Designing a minibinder against the phosphohistidine phosphatase SixA

The target, SixA from Bacteroidota: MAKTLYLMRHAQSVEKQAGQSDLDRELTPVGEKETFRMGAYLHREKINPDVIYTSSAVRAHATAKLLSDVIKFDVERIIPDEELAQASVRTFLEFITQLDDAYTSVMCIGHNPVISYVAEYLTGAEIGTLPTAGLVAMKLRVDSWQKADKACADVIFTISPAAIEGEQE

The starting binder, 74 residues long: GKTRSERLRERADFLANLLTRGRDADDFTPAERAFFRDLSRYALEGTDEELEAFFRAAEASGPFADLFEEYRAQ

The site on SixA combined a hydrophobic patch (Val89, Leu93, Pro113, Val114, Tyr117 and Tyr121) with polar and basic residues, including Arg9, Gln86, Ser88, Arg90 and Lys150. The binder's first helix lay along the target's Gln86 to Thr91, the following loop reached the target's Arg9, and the second helix covered the patch. All structures and binding effects here came from computation, not measurement. Changes refer to binder positions, and each candidate was built on and compared with the running best, initially the starting binder.

1. Under A16S/A43Y/E45Y, predicted binding was far worse, and no reliable pose emerged. The binder's Ala16 had rested against the target's Ser88, Ala43 had grazed Arg90, and Glu45 had formed a salt bridge with Lys150. Losing that charge pair or crowding position 43 with a large ring could have hurt, but the changes could not be judged separately.

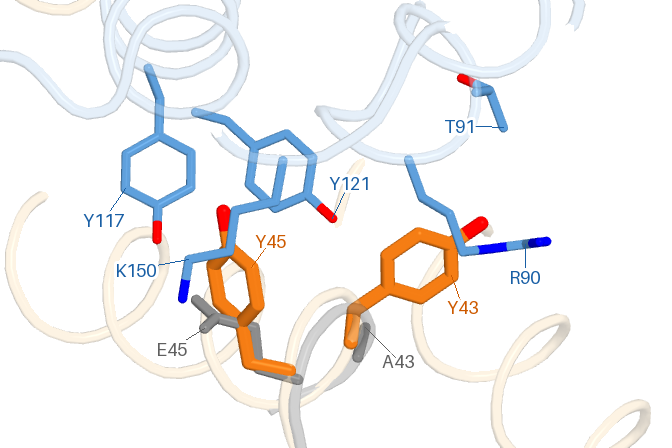
A43Y and E45Y laid onto the earlier pose near the target's Arg90, Tyr121 and Lys150, with old side chains gray, new ones orange and target residues blue. The close-ups each come from a single predicted structure, whose polar contacts are dashed; only those that persist from model to model count as bonds in the text.

2. Once N17T was made in the first helix, the binder was predicted to bind about as before. Asn17 had hydrogen-bonded to both the side chain and backbone of the target's Gln86. The shorter threonine kept only the backbone bond, suggesting that the side-chain interaction mattered little. The starting design remained the running best.

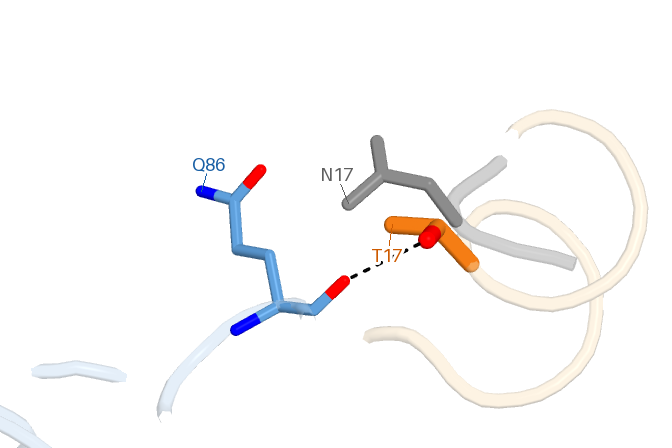
N17T beside the target's Gln86.

3. The modeled complex suggested that D13F loosened binding greatly. In the first helix, Asp13 had hydrogen-bonded to the target's Ser88, touched Thr91 and formed a salt bridge with Arg90. Phenylalanine lay against Ser88, Val89 and Arg90 but could supply neither polar interaction, and the binder's Arg9, Asn17 and Ser40 also lost contacts. Hydrophobic bulk seemed a poor substitute for a well-placed carboxylate.

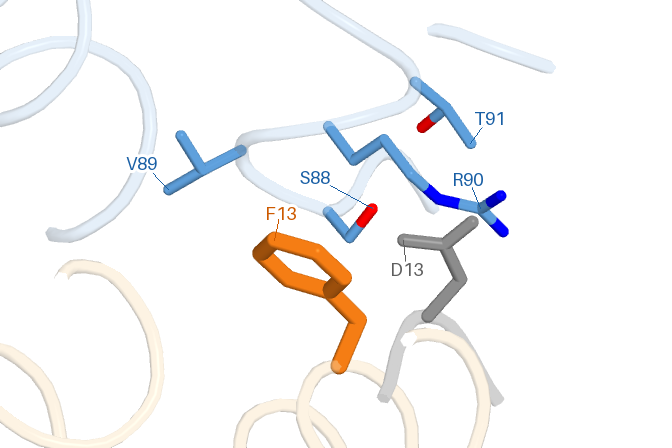
D13F among the target's Ser88, Val89, Arg90 and Thr91.

4. Under S40V, predicted binding was better. Ser40, in the second helix, had touched only the target's Val89, whereas valine also reached Tyr117. Its branched side chain probably filled this hydrophobic spot more fully, outweighing the loss of the hydrogen bond from the binder's Asn17 to the target's Gln86 backbone. This candidate became the running best.

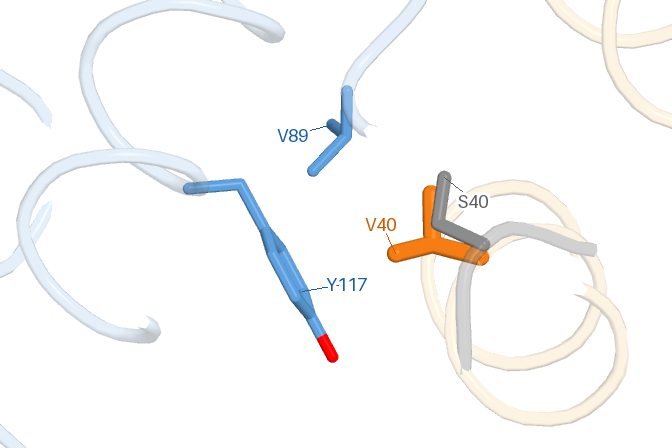
S40V with the target's Val89 and Tyr117.

5. With D24E in the loop, the binder was expected to hold the target about as before. Asp24 already formed salt bridges with the target's Arg9 and Arg25. The longer glutamate kept these, added one with Arg59 and hydrogen-bonded to His10. The extra contacts brought no clear gain, perhaps because either acid already satisfied this basic pocket, and the change was not kept.

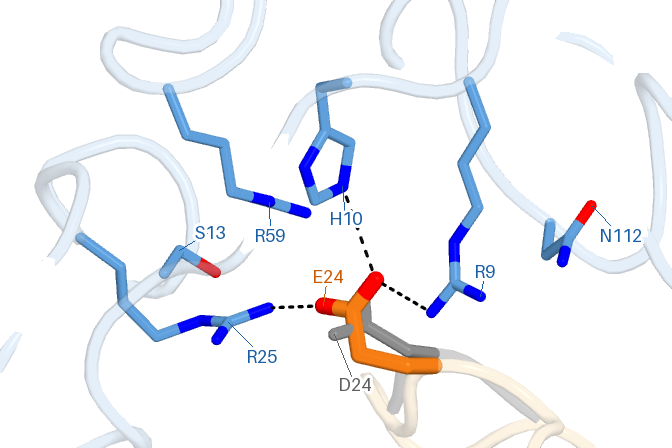
D24E near the target's Arg9, His10, Arg25 and Arg59.

6. The model suggested that A43S left binding essentially unchanged. Alanine and serine both only brushed the target's Arg90 from the second helix, so the added hydroxyl apparently found no useful partner. The running best kept Ala43.

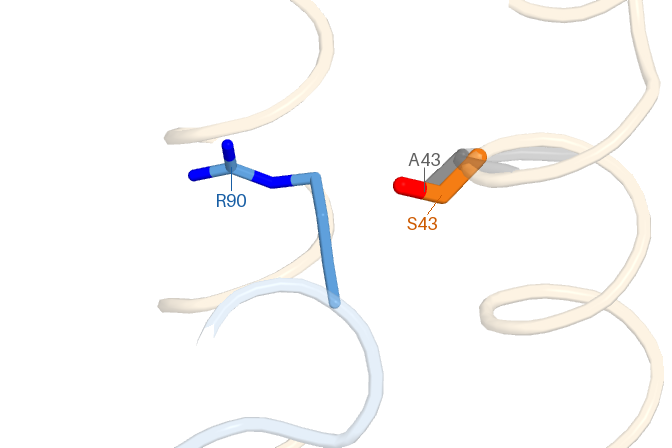
A43S beside the target's Arg90.

7. Under N17P/D24E/D26E, computed binding was much weaker. Both loop glutamates preserved the aspartates' salt bridges to the target, and Pro17 sat against the target's Gln86, which Asn17 had only skimmed in the running best. The contacts therefore did not explain the drop. Proline lacks a backbone amide hydrogen and may have strained the first helix, although D26E could also have contributed.

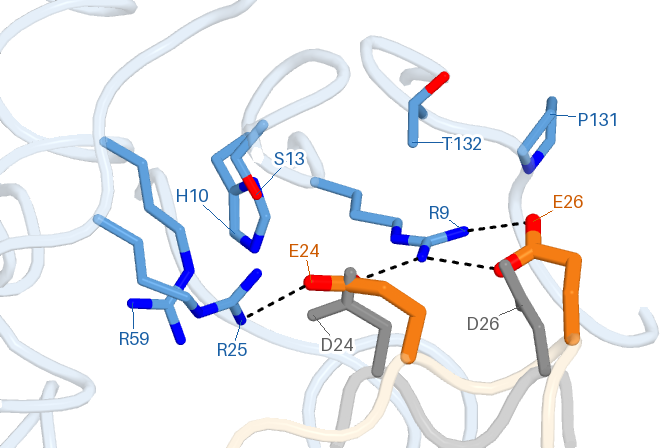
D24E and D26E near the target's Arg9, His10, Arg25 and Arg59.

8. Once F36I was introduced, the binder was predicted to bind far more loosely, with no dependable pose. From the second helix, Phe36 had spanned the target's Val89, Pro113 and Tyr117. Isoleucine is also hydrophobic, but it is shorter and lacks a flat ring, so size and shape probably mattered here.

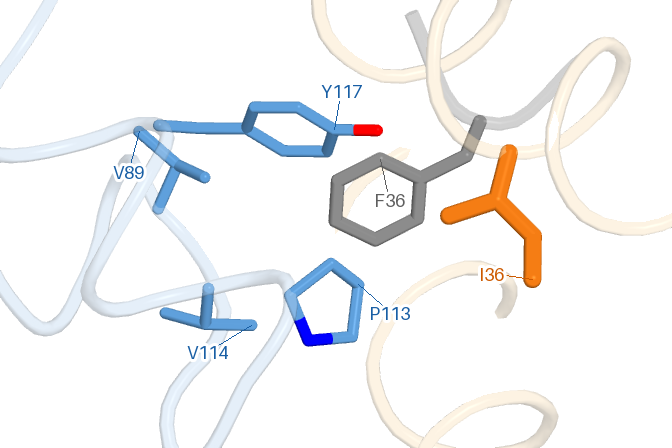
F36I with the target's Val89, Pro113, Val114 and Tyr117.

9. Modeling indicated that D13S weakened binding sharply, again leaving the pose uncertain. Serine could in principle replace Asp13's hydrogen bond to the target's Ser88, but not its salt bridge with Arg90. Since a large nonpolar residue and a small polar one had both fared badly, the negative charge was the likely requirement.

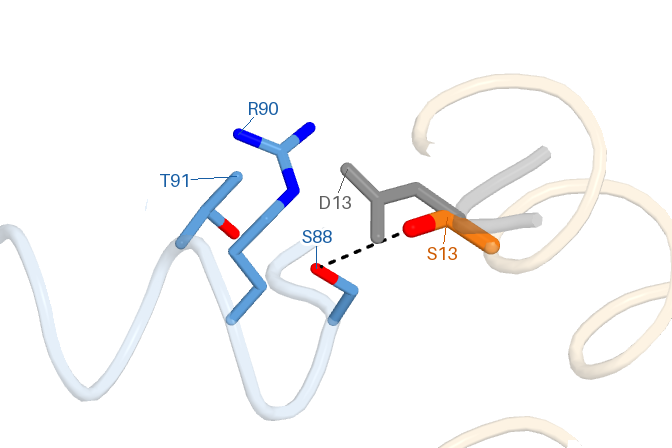
D13S near the target's Ser88, Arg90 and Thr91.

10. Under D26L, predicted binding was far worse. The loop's Asp26 had formed a salt bridge with the target's Arg9, while leucine, similar in shape but uncharged, made only glancing contact. Gains elsewhere, including a salt bridge from the binder's Arg37 to the target's Glu120, did not compensate. This position too appeared to need an acid.

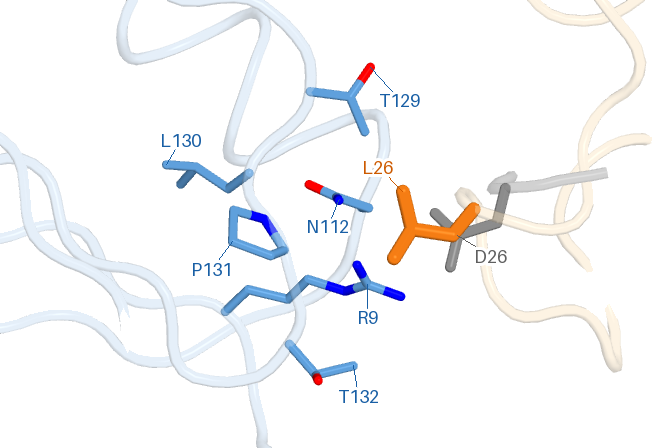
D26L near the target's Arg9, Asn112 and Thr129.

11. With E10K/L44F/E45K, the binder was expected to bind much more loosely, and its pose shifted. Lys10 lost Glu10's faint contact with the target's Arg90. Phe44 kept Leu44's partners on the target (Arg90, Leu93 and Tyr121) and added Glu94 and Thr97, while Lys45 gave up the salt bridge with Lys150 and lay against Asp149. The binder's Asp24 also lost its bridge to the target's Arg9. Charge reversal near basic residues or the bulkier ring might have displaced the binder, but neither was tested alone.

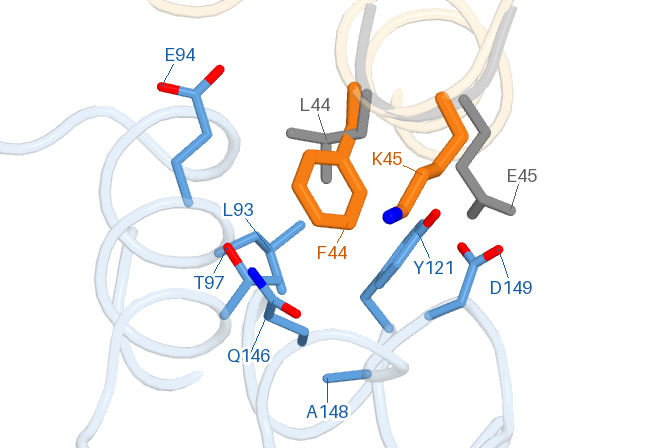
L44F and E45K near the target's Leu93, Glu94, Thr97, Tyr121 and Asp149, with the old binder laid onto the new pose.

12. The modeled complex suggested that F28L made little difference to binding. In the loop, leucine leaned on the target's Pro113 as phenylalanine had, so this contact did not seem to require a ring. The running best stayed the same.

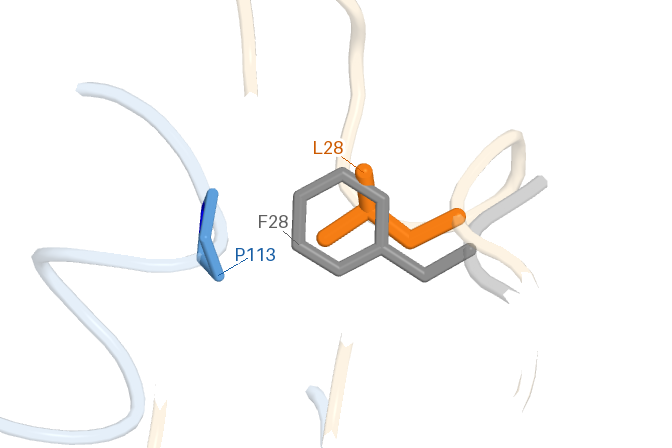
F28L beside the target's Pro113.

13. Under R9T, computed binding fell steeply. The binder's Arg9, in the first helix, had lain against the target's Arg90, and threonine still did, so the contacts offered no clear explanation. Threonine is shorter and less favorable in helices, and it may have supported this end of the interface less well.

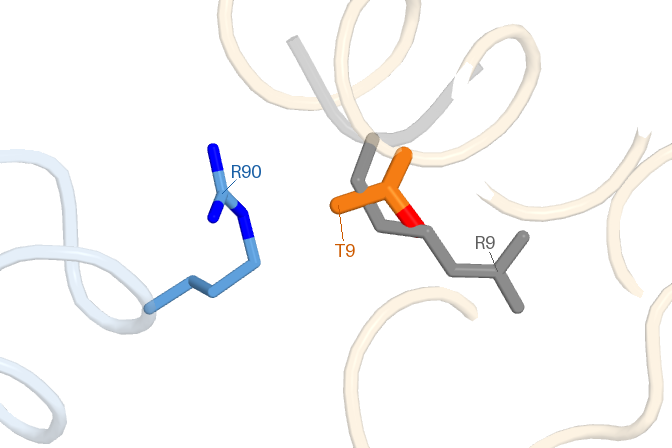
The binder's R9T beside the target's Arg90.

14. Once L18M/D26E/V40T was applied, the binder was predicted to bind more loosely. Neither residue at position 18 touched the target consistently, and Glu26 preserved the salt bridge with the target's Arg9. Thr40 stayed against the target's Val89 but lost valine's contact with Tyr117. That was the visible loss, though a less suitable reach at position 26 or altered packing within the binder could equally have been responsible.

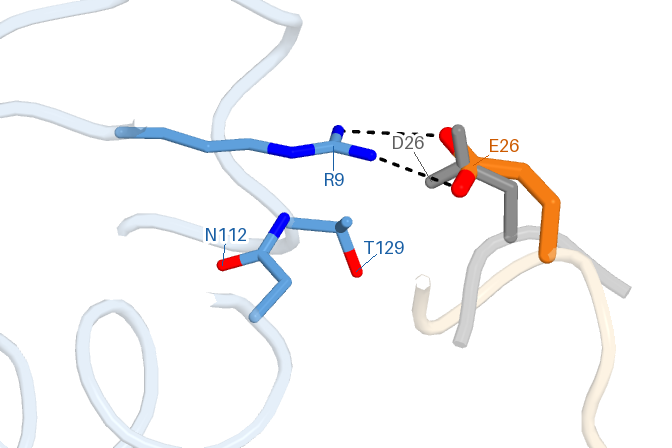
D26E near the target's Arg9, Asn112 and Thr129.

15. The model suggested that T20I/A43T/L44M left binding about level. Ile20 and Thr43 made firmer contact than their predecessors with the target's Pro113 and Arg90, respectively. Met44 retained the target's Arg90 and Tyr121 but traded Leu93 for Val89, which the binder's Phe36 no longer touched. Gains and losses may have canceled, and none of the changes was kept.

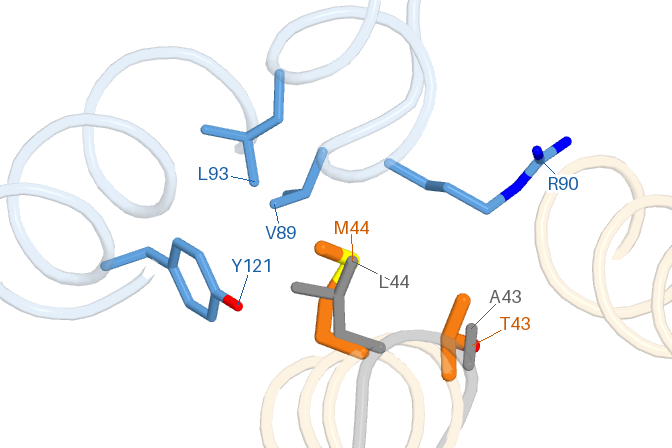
A43T and L44M among the target's Val89, Arg90, Leu93 and Tyr121.

16. Under F28R, predicted binding was essentially unaffected. Arginine still lay against the target's Pro113, plausibly through the nonpolar part of its side chain. Together with F28L, this suggested a tolerant position where several fairly large residues would serve. Phe28 stayed in the running best.

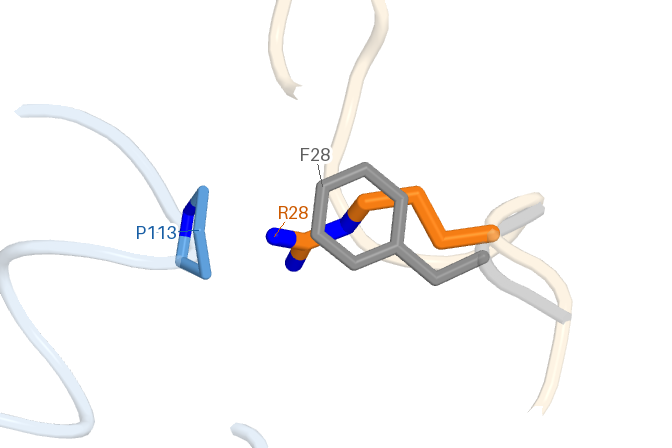
F28R beside the target's Pro113.

17. With A16S/D24E/V40T, the binder was predicted to bind more tightly. Ser16 met the target's Ser88, where Ala16 had no steady contact in the running best. Glu24 kept the salt bridges to the target's Arg9 and Arg25, and Thr40, shaped much like valine, this time held both Val89 and Tyr117. The binder's Asp13, Asn17 and Thr20 also gained contacts, while Phe36 and Arg37 lost some. No single change could be credited: D24E had been neutral alone, and the other two had appeared in poorer combinations. This candidate became the running best.

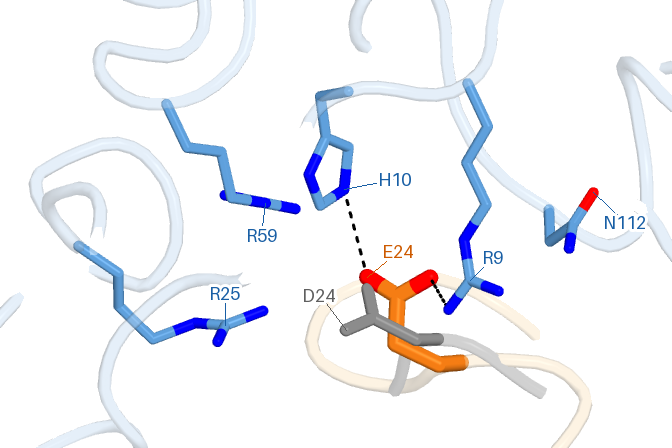
D24E near the target's Arg9, His10, Arg25, Arg59 and Asn112.

The best design overall carried A16S/D24E/S40T relative to the start and was predicted to bind far better, with a confidently modeled interface.

Its sequence: GKTRSERLRERADFLSNLLTRGREADDFTPAERAFFRDLTRYALEGTDEELEAFFRAAEASGPFADLFEEYRAQ

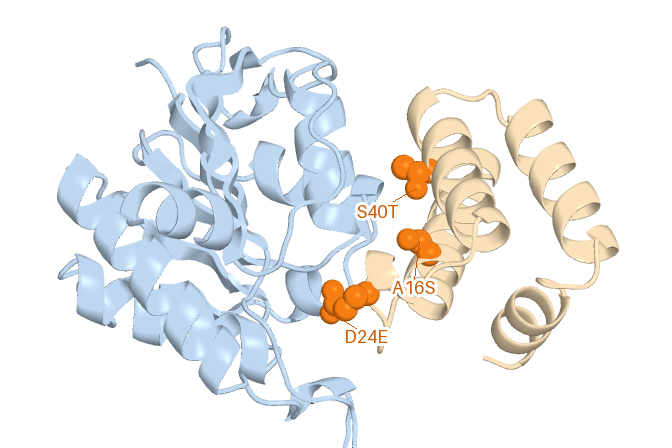
The whole final complex, with the target pale blue, the binder pale orange and side chains that differ from the start as orange spheres.

For this target, the predictions favored acids facing its arginines: the binder's Asp13 against the target's Ser88 and Arg90, Asp26 against the target's Arg9, and either aspartate or glutamate at position 24 against the target's Arg9 and Arg25. Over the hydrophobic patch, they favored the ring of Phe36 and a small branched residue, valine or threonine, at position 40, reaching the target's Val89 and Tyr117. The binder's Arg9 was also worth keeping, for less clear reasons. Its Leu44, on the target's Leu93 and Tyr121, and Glu45, paired with Lys150, persisted in the best design but were never changed alone.

Binder position 28 tolerated varied side chains, position 17 accepted threonine, and position 43 accepted serine. The predictions argued against removing the charge at 13 or 26, replacing the ring at 36 with isoleucine, or putting threonine at 9. Proline at 17, tyrosine at 43 and loss of the acid at 45 also warranted caution, though that evidence came only from combined changes.